The site on Mini-ribonuclease 3 from Eubacteriales poses a problem of mixed chemistry. Its helices present aliphatic and aromatic side chains right beside acidic and basic ones, with loop backbone at the edges, so a binder has to cover greasy surface without stranding the polar groups next to it.

Target sequence: MELVQMKPLALAFVGDCVYELYIRNYLITERFRDVNELHRKSVFFVKAKAQSYILHELEAELQEEERNIVRRGRNAHPHTVPKNADVADYRLATAYETLIGYLYLAGDRERLAYILERSVAIGSLRNE

Starting minibinder, 71 residues: SRYFDLEENPEAVKFALAFHAKQKKFAEESQKNGGSFDEYLDKFYPDYKQFVKDFKEKFGEEIFRKLFFIN

Computed backbone of the complex, before any changes:
């Protein structure tokens, strides 16, 4: 089945898992021993506002196919949004996860790794 | 669910969300074990393919396409 025929929310479903795994693996290399600190730091990178900011900063680096995937993800309407959430942030976060899911299922491990490394660099600078 | 409409195929959606929750819990637990990202990605893909196989066996291809694909 063609990946471009997958629903953006189905791609985001996969991308959420992949991104969280990356972030938690990245944080473990900092040798934290406090499980609560590791959890708080992981939430910092995976929360909707962080993913929204990261995607916005990434857009100039995206290839045409990736921009199309992001646009489809941004136009998808999440079936539920937390009551106090910024809807615009949630749509951009969904688009980010759609991109990650797409790259992963496409098997483009080099491009996926590049985008994820950039994501952490951008997310880290957001707090400086 | 953020990703799926629970009202149309609630048992199929619950099955997909159980996979999602299991993978999120695995990511949380892997933080303690020190594995590499590449090693975890190599595990995730077979797990995802097995999930798709199990989903289709339990609910059929038509429901799988409805949840995961544009018509």
């Amino acid at each position: 089945m063609e990946l471009v025929q997958m629903k953006p929310l189905a791609l985001a479903f996969v991308g959420d898992c992949v991104y969280e795994l990356y972030i938690r693996n990245y944080l473990i290399t900092e040798r934290f021993r406090d499980v609560n600190e590791l959890h708080r730091k992981s939430v910092f990178f995976v929360k909707a506002k962080a993913q929204s900011y990261i995607l916005h900063e990434l857009e100039a680096e995206l290839q045409e196919e990736e921009r199309n995937i992001v646009r489809r993800g941004r136009n998808a309407h999440p079936h539920t949004v937390p009551k106090n959430a910024d809807v615009a942030d949630y749509r951009l976060a969904t688009a980010y996860e759609t991109l990650i899911g797409y790259l992963y299922l496409a098997g483009d491990r080099e491009r996926l790794a590049y985008i994820l490394e950039r994501s952490v660099a951008i997310g880290s600078l957001r707090n400086e | 669910s953020r990703y799926f409409d629970l009202e149309e195929n609630p048992e199929a959606v619950k099955f997909a969300l159980a996979f999602h929750a299991k993978q999120k819990k695995f990511a949380e637990e892997s933080q303690k074990n020190g594995g590499s990202f590449d090693e975890y990605l190599d595990k995730f893909y077979p797990d995802y393919k097995q999930f798709v196989k199990d989903f289709k066996e339990k609910f059929g291809e038509e429901i799988f396409r409805k949840l995961f694909f544009i018509n």

All structures and binding effects here were computed, and none was measured at the bench. Each trial was compared with the baseline, the best design up to then, and only predicted improvements were carried forward. Residues belong to the binder unless marked as the target's.

## Trial 1: D5N

D5, in the N-terminal loop, rested against target H79. Applied to the baseline, D5N was predicted to be neutral for binding. The asparagine kept the same contact, which suggests that the negative charge mattered little here.

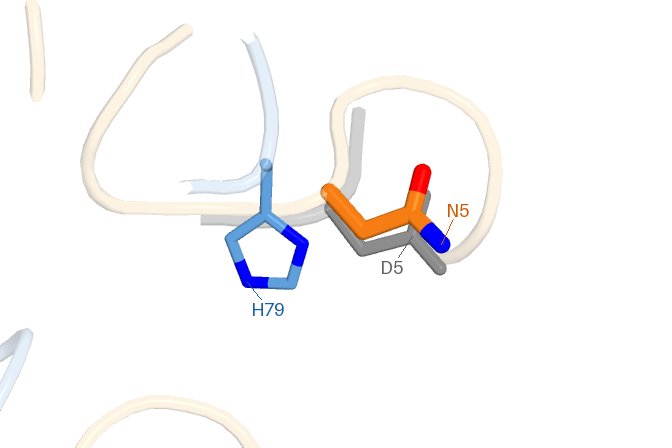
D5N beside target H79, with the old side chain in gray, the new one in orange and target residues in blue. In every panel, a dashed line is a polar contact in that particular model; only those that persist from model to model count as bonds in the text.

## Trial 2: F68Q

F68, in helix 3, lay against target A10 and F13 and made a backbone hydrogen bond with target K7. After F68Q, the binder showed a large loss in predicted affinity. Glutamine preserved the backbone bond but lost the side-chain packing, and A16 also came away from target F13. A flexible amide was probably a poor replacement for a flat ring on this nonpolar patch.

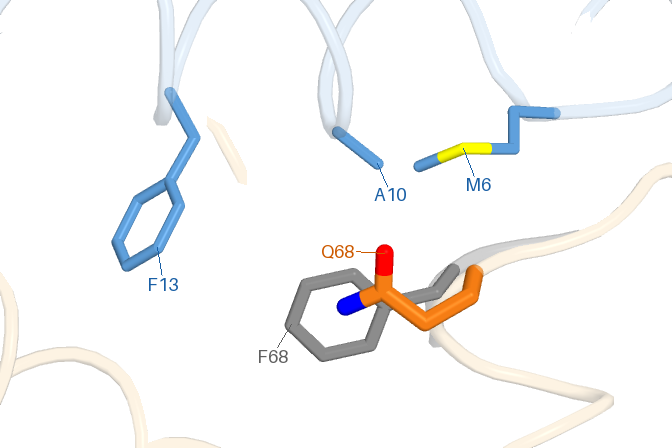
F68Q with target M6, A10 and F13.

## Trial 3: S1Y and K32W

S1 only grazed target H79 and T80, and K32 in helix 1 just brushed target I28. The pair was likely a setback for predicted binding. Y1 stayed as marginal as the serine, while W32 reached target V35. Elsewhere, K24 gained contact with target C17, but A27 left target E20 and R65 left target M1. The added bulk may have disturbed the fit, though neither substitution can be blamed alone.

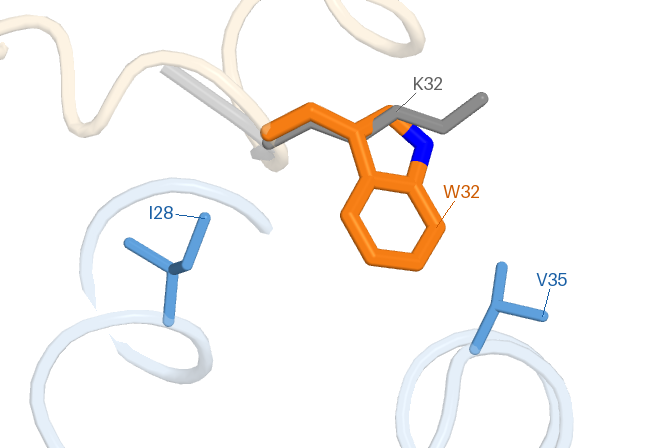
K32W with target I28 and V35.

## Trial 4: Q31I

Q31, in helix 1, leaned on target R24 and hydrogen-bonded to it. The Q31I substitution was neutral with respect to computed affinity. Isoleucine settled against target I28 and L38 instead, so new hydrophobic packing may have roughly paid for the lost polar contact.

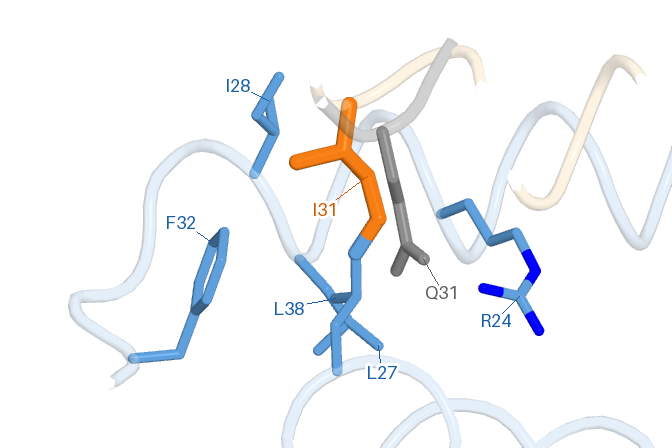
Q31I among target R24, I28 and L38.

## Trial 5: A16D and A27I

Both alanines sat in helix 1, A16 against target F13 and A27 against target E20 and L21. With A16D and A27I in place, modelled binding was far weaker than for the baseline. The binder could not be placed reliably, leaving no new contacts to interpret. A charge beside an aromatic ring could have been responsible, as could a branched side chain in a tight space.

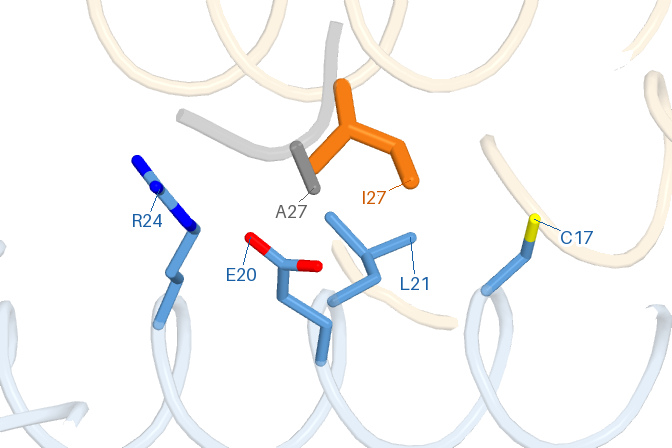
A27I with target C17, E20, L21 and R24.

## Trial 6: R2K and Y40E

R2, in the N-terminal loop, bonded through its backbone to target H79 and T80. It also lay against target Y90, hydrogen-bonded to target T94 and formed a salt bridge with target E97. Y40, in helix 2, touched target L21. By the prediction, R2K with Y40E probably made a better binder, and it became the baseline.

K2 kept all of the arginine's interactions and added packing against target T94, while E40 still touched target L21. The slimmer lysine may have fitted more closely while supplying the same charge, but this trial alone could not divide the credit.

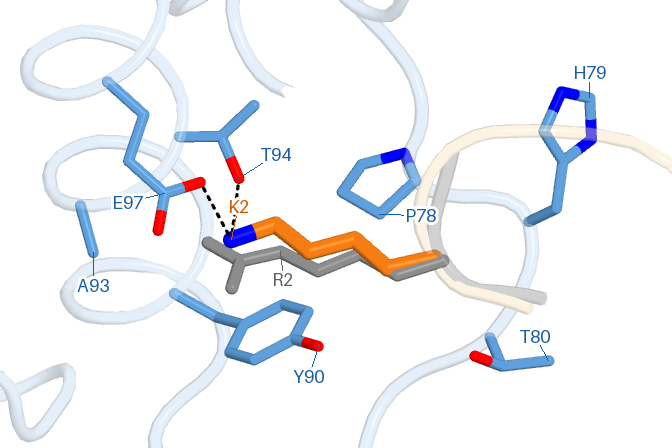
R2K among target H79, T80, Y90, T94 and E97.

## Trial 7: A16D

A16, whose methyl group met target F13, was now changed on its own. Applied to the baseline, A16D strongly disfavored binding in the model. D16 turned up in a salt bridge with target R24 and a hydrogen bond with target H39, and F68 lost its contact with target F13.

Such different partners imply that the binder had shifted. Burying a carboxylate against a phenyl ring strips away its water and offers little in return, which probably made the original arrangement too costly.

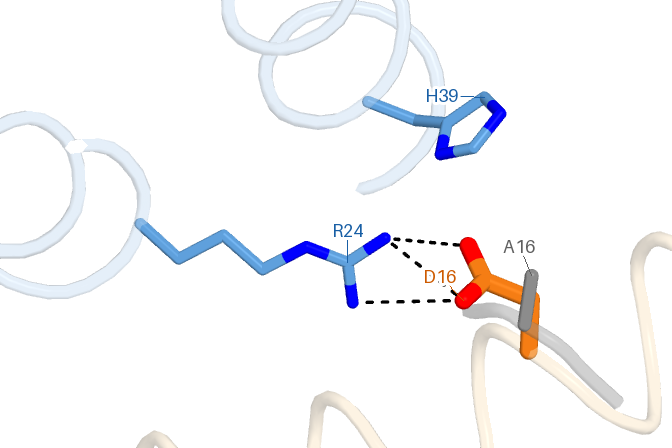
A16D with target R24 and H39, the old binder laid onto the new pose.

## Trial 8: P46S

P46, in helix 2, had no lasting contact with the target. After P46S, the binder showed a gain in predicted affinity, and S46 joined K2 and E40 in the baseline.

Serine made no lasting contact either. Elsewhere, S30 gained a hydrogen bond to target N25 and F37 packed against that residue, while G35 lost its backbone bond to it and E28 drew near the like-charged target E20. Proline lacks the backbone NH that a helix needs, so removing it may have let helix 2 settle differently. The contacts alone did not establish the cause.

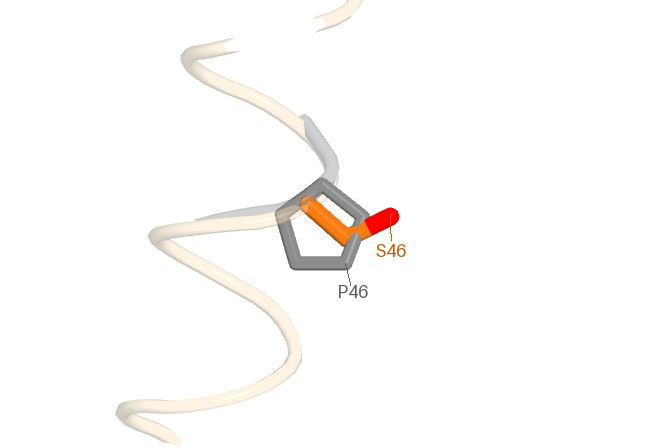
P46S, with no target residue near enough to be drawn.

## Trial 9: F68H

F68 still covered target A10 and F13, with its backbone bonded to target K7. F68H was likely a major setback for modelled binding. Histidine kept the backbone bond and the contact with target A10, but lost target F13. Glutamine had lost that contact too, so the position seemed to need a large nonpolar face that a smaller, more polar ring could not supply.

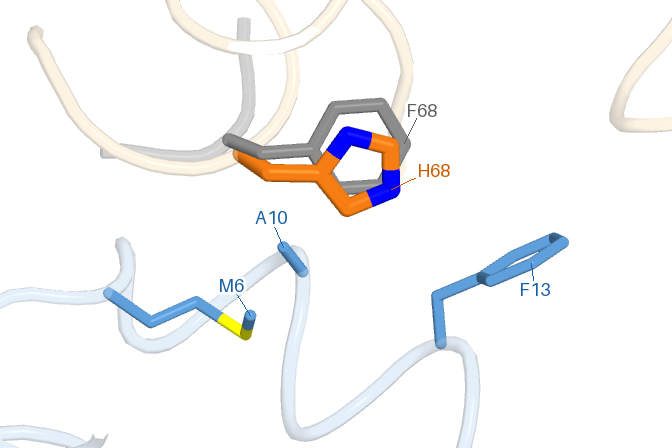
F68H with target M6, A10 and F13.

## Trial 10: Y3Q and R65Y

Y3, in the N-terminal loop, sat against target A12 and F13 and hydrogen-bonded to target D16 and E97. R65, in helix 3, had no persistent partner in this baseline. The two substitutions reduced predicted affinity for the target.

Q3 merely skimmed target L9, and Y65 found no stable contact. Next door, K2 lost its hydrogen bonds to target T80 and T94 and its packing with target Y90. The ring at position 3 plausibly helped hold the loop in place, although R65Y may have contributed to the loss.

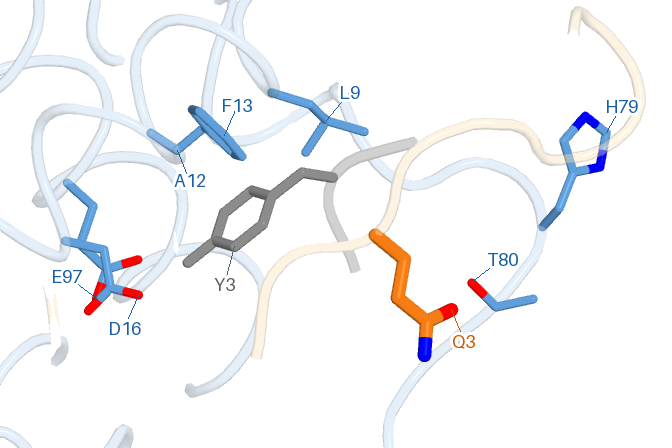
Y3Q among target L9, A12, F13, D16 and E97.

## Trial 11: N71Q

The C-terminal N71 hydrogen-bonded to target Q5. With N71Q in place, computed binding was about the same as for the baseline. The longer amide made no consistent contact, suggesting that the bond had been worth little, as is common at a mobile chain end where water competes.

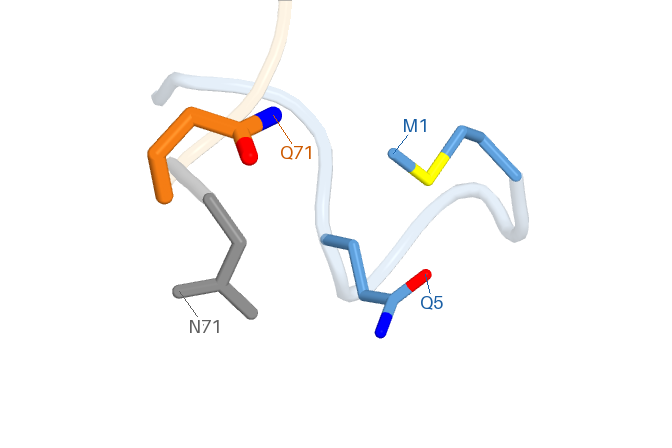
N71Q near target M1 and Q5.

## Trial 12: S1T

S1 made only glancing contact with target H79 and T80. The prediction marked S1T as probably a neutral change. Threonine touched the same residues just as lightly, so its extra methyl group apparently found nothing useful to do.

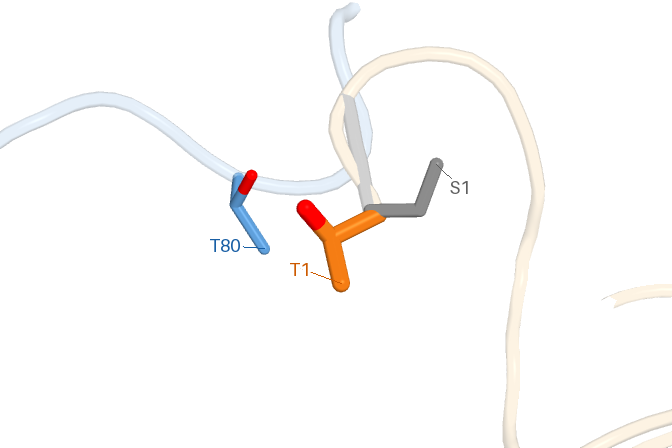
S1T beside target T80.

## Trial 13: A16D

A16 still faced target F13 when A16D was tried on the baseline containing S46. Applied there, it was predicted to disfavor binding heavily. No dependable bound arrangement emerged. Every variant carrying D16 had now fared far worse than its baseline, consistent with a nonpolar contact that could not accommodate a carboxylate.

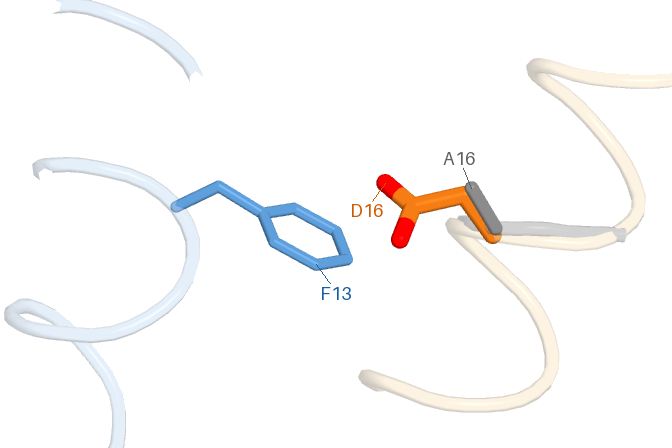
A16D beside target F13, the variant laid onto the earlier design's pose.

## Trial 14: F4G and E40Q

F4, in the N-terminal loop, rested on target F13, while E40 touched target L21 and hydrogen-bonded to target N25. After F4G and E40Q, the binder showed a loss in expected affinity.

Q40 reproduced the glutamate's contacts, but G4 had no hold on the target, and K2 lost its hydrogen bonds to target H79, T80 and T94. Glycine both removes a ring and loosens the backbone, making F4G the likelier cause, though it was not tested alone.

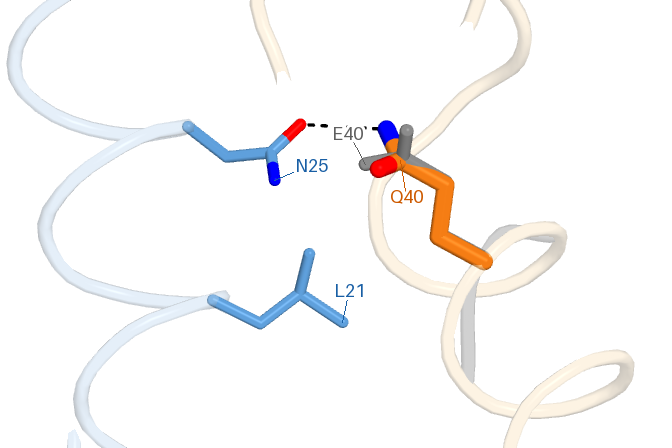
E40Q with target L21 and N25.

## Trial 15: Y3F and F37M

Y3 contacted target A12 and F13 and bonded to target D16 and E97. F37, in helix 2, nestled among target L21, Y22, N25 and L116. Y3F with F37M was likely a wash for predicted binding.

F3 lost the hydrogen bonds but packed against target A12, F13 and D16, and M37 kept the old partners except target L116. Set beside Y3Q, this suggested that the ring at position 3 mattered more than its hydroxyl, with the caveat that both trials included a second substitution.

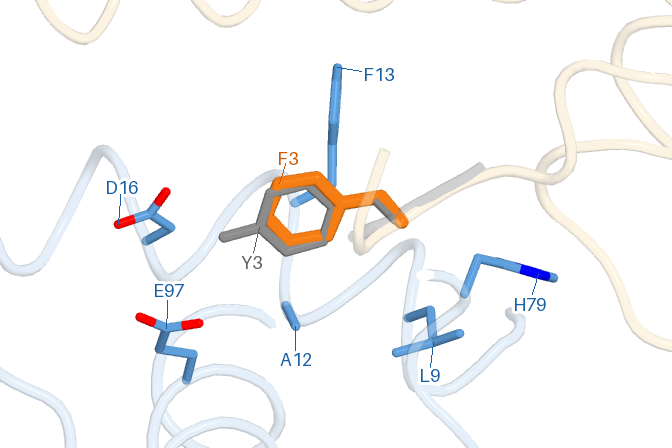
Y3F among target A12, F13, D16 and E97.

## Trial 16: L41M

L41, in helix 2, lay against target Y104 and R109, with a backbone hydrogen bond to the former. The L41M substitution left modelled affinity essentially unchanged. Methionine lost touch with target R109 but kept the packing and bond with target Y104, which either hydrophobic side chain seemed able to serve.

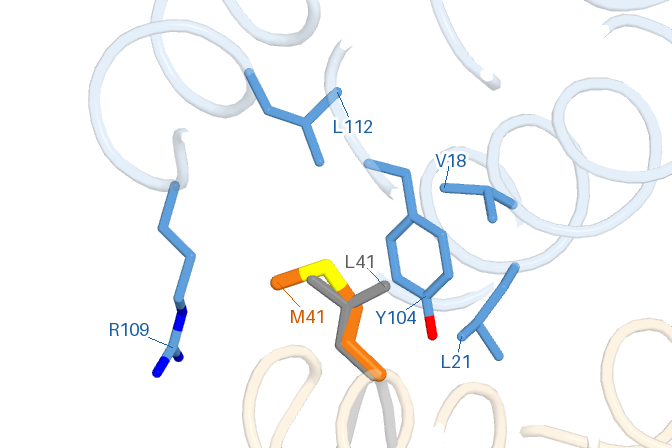
L41M among target V18, L21, Y104, R109 and L112.

## Trial 17: D5Q and E40H

D5 rested against target H79, and E40 met target L21 while bonding to target N25. With D5Q and E40H in place, predicted binding was about level with the baseline. Both new residues kept the packing, H40 dropped the hydrogen bond, and K24 gained packing with target E20. Neither acidic group appeared essential.

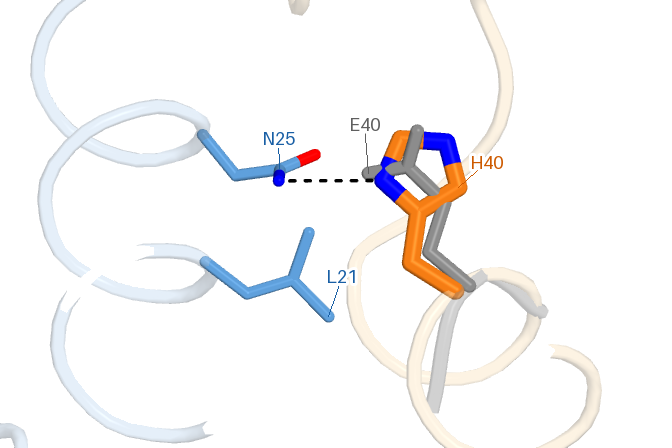
E40H with target L21 and N25.

## Trial 18: E40Y

E40Y restored the original tyrosine in place of the glutamate that contacted target L21 and N25. Judging by the prediction, this was probably a neutral change, so E40 stayed. Y40 touched target L21, but neither it nor S30 bonded to target N25. Since the reversal cost nothing evident, R2K was the likelier source of the gain in trial 6, although P46S had been added in between.

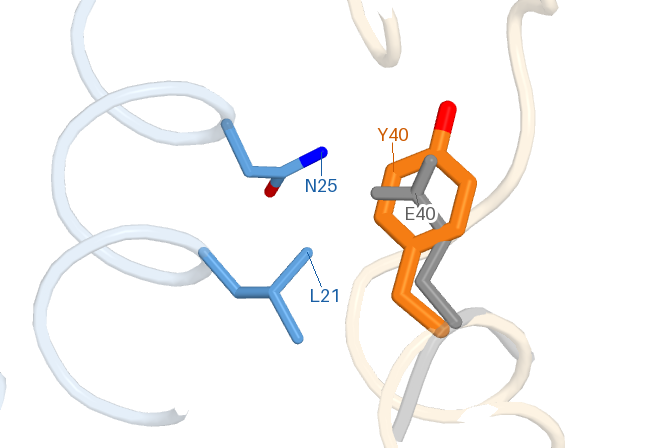
E40Y with target L21 and N25.

## The final design and the target's preferences

The best design came from trial 8. It carried R2K, Y40E and P46S, and was predicted to bind far better than the starting one.

Final sequence: SKYFDLEENPEAVKFALAFHAKQKKFAEESQKNGGSFDEELDKFYSDYKQFVKDFKEKFGEEIFRKLFFIN

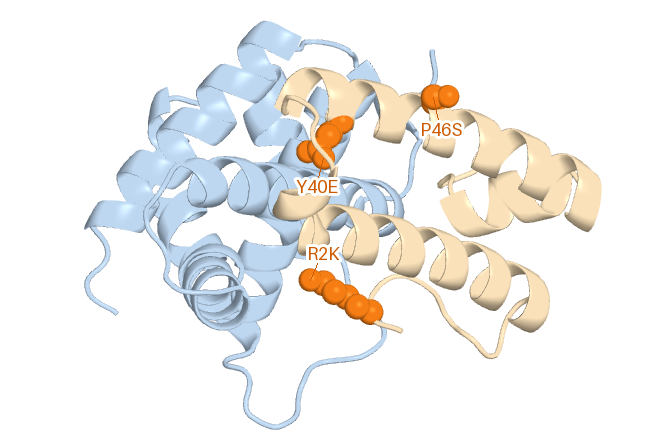
The whole final complex, with the target in pale blue, the binder in pale orange and the side chains changed by R2K, Y40E and P46S as orange spheres.

The predictions favored a nonpolar enclosure around target F13, built from Y3, F4, A16, F19 and F68, with H20 alongside. The evidence was clearest for keeping phenylalanine at 68 and alanine at 16, while paired substitutions pointed to aromatic rings at 3 and 4. At position 2, the preferred design had a lysine reaching target E97, with its backbone bonded to the target loop at H79 and T80. Serine was favored over proline at 46, despite having no steady contact of its own.

Helix 2 covered the hydrophobic surface around target L21 and Y104 using F37, L41, F44, Y45 and Y48, and methionine was tolerated at 37 and 41. K24 paired with target D16 and E20, and D42 with target R109, though neither position was varied. Positions 5, 31, 40 and 71 accepted the changes seen in the neutral trials without predicted gain. What the predictions argued against was aspartate at 16, a polar replacement at 68 and, less certainly, stripping the rings from the N-terminal loop or adding bulky aromatics at 1 and 32 together.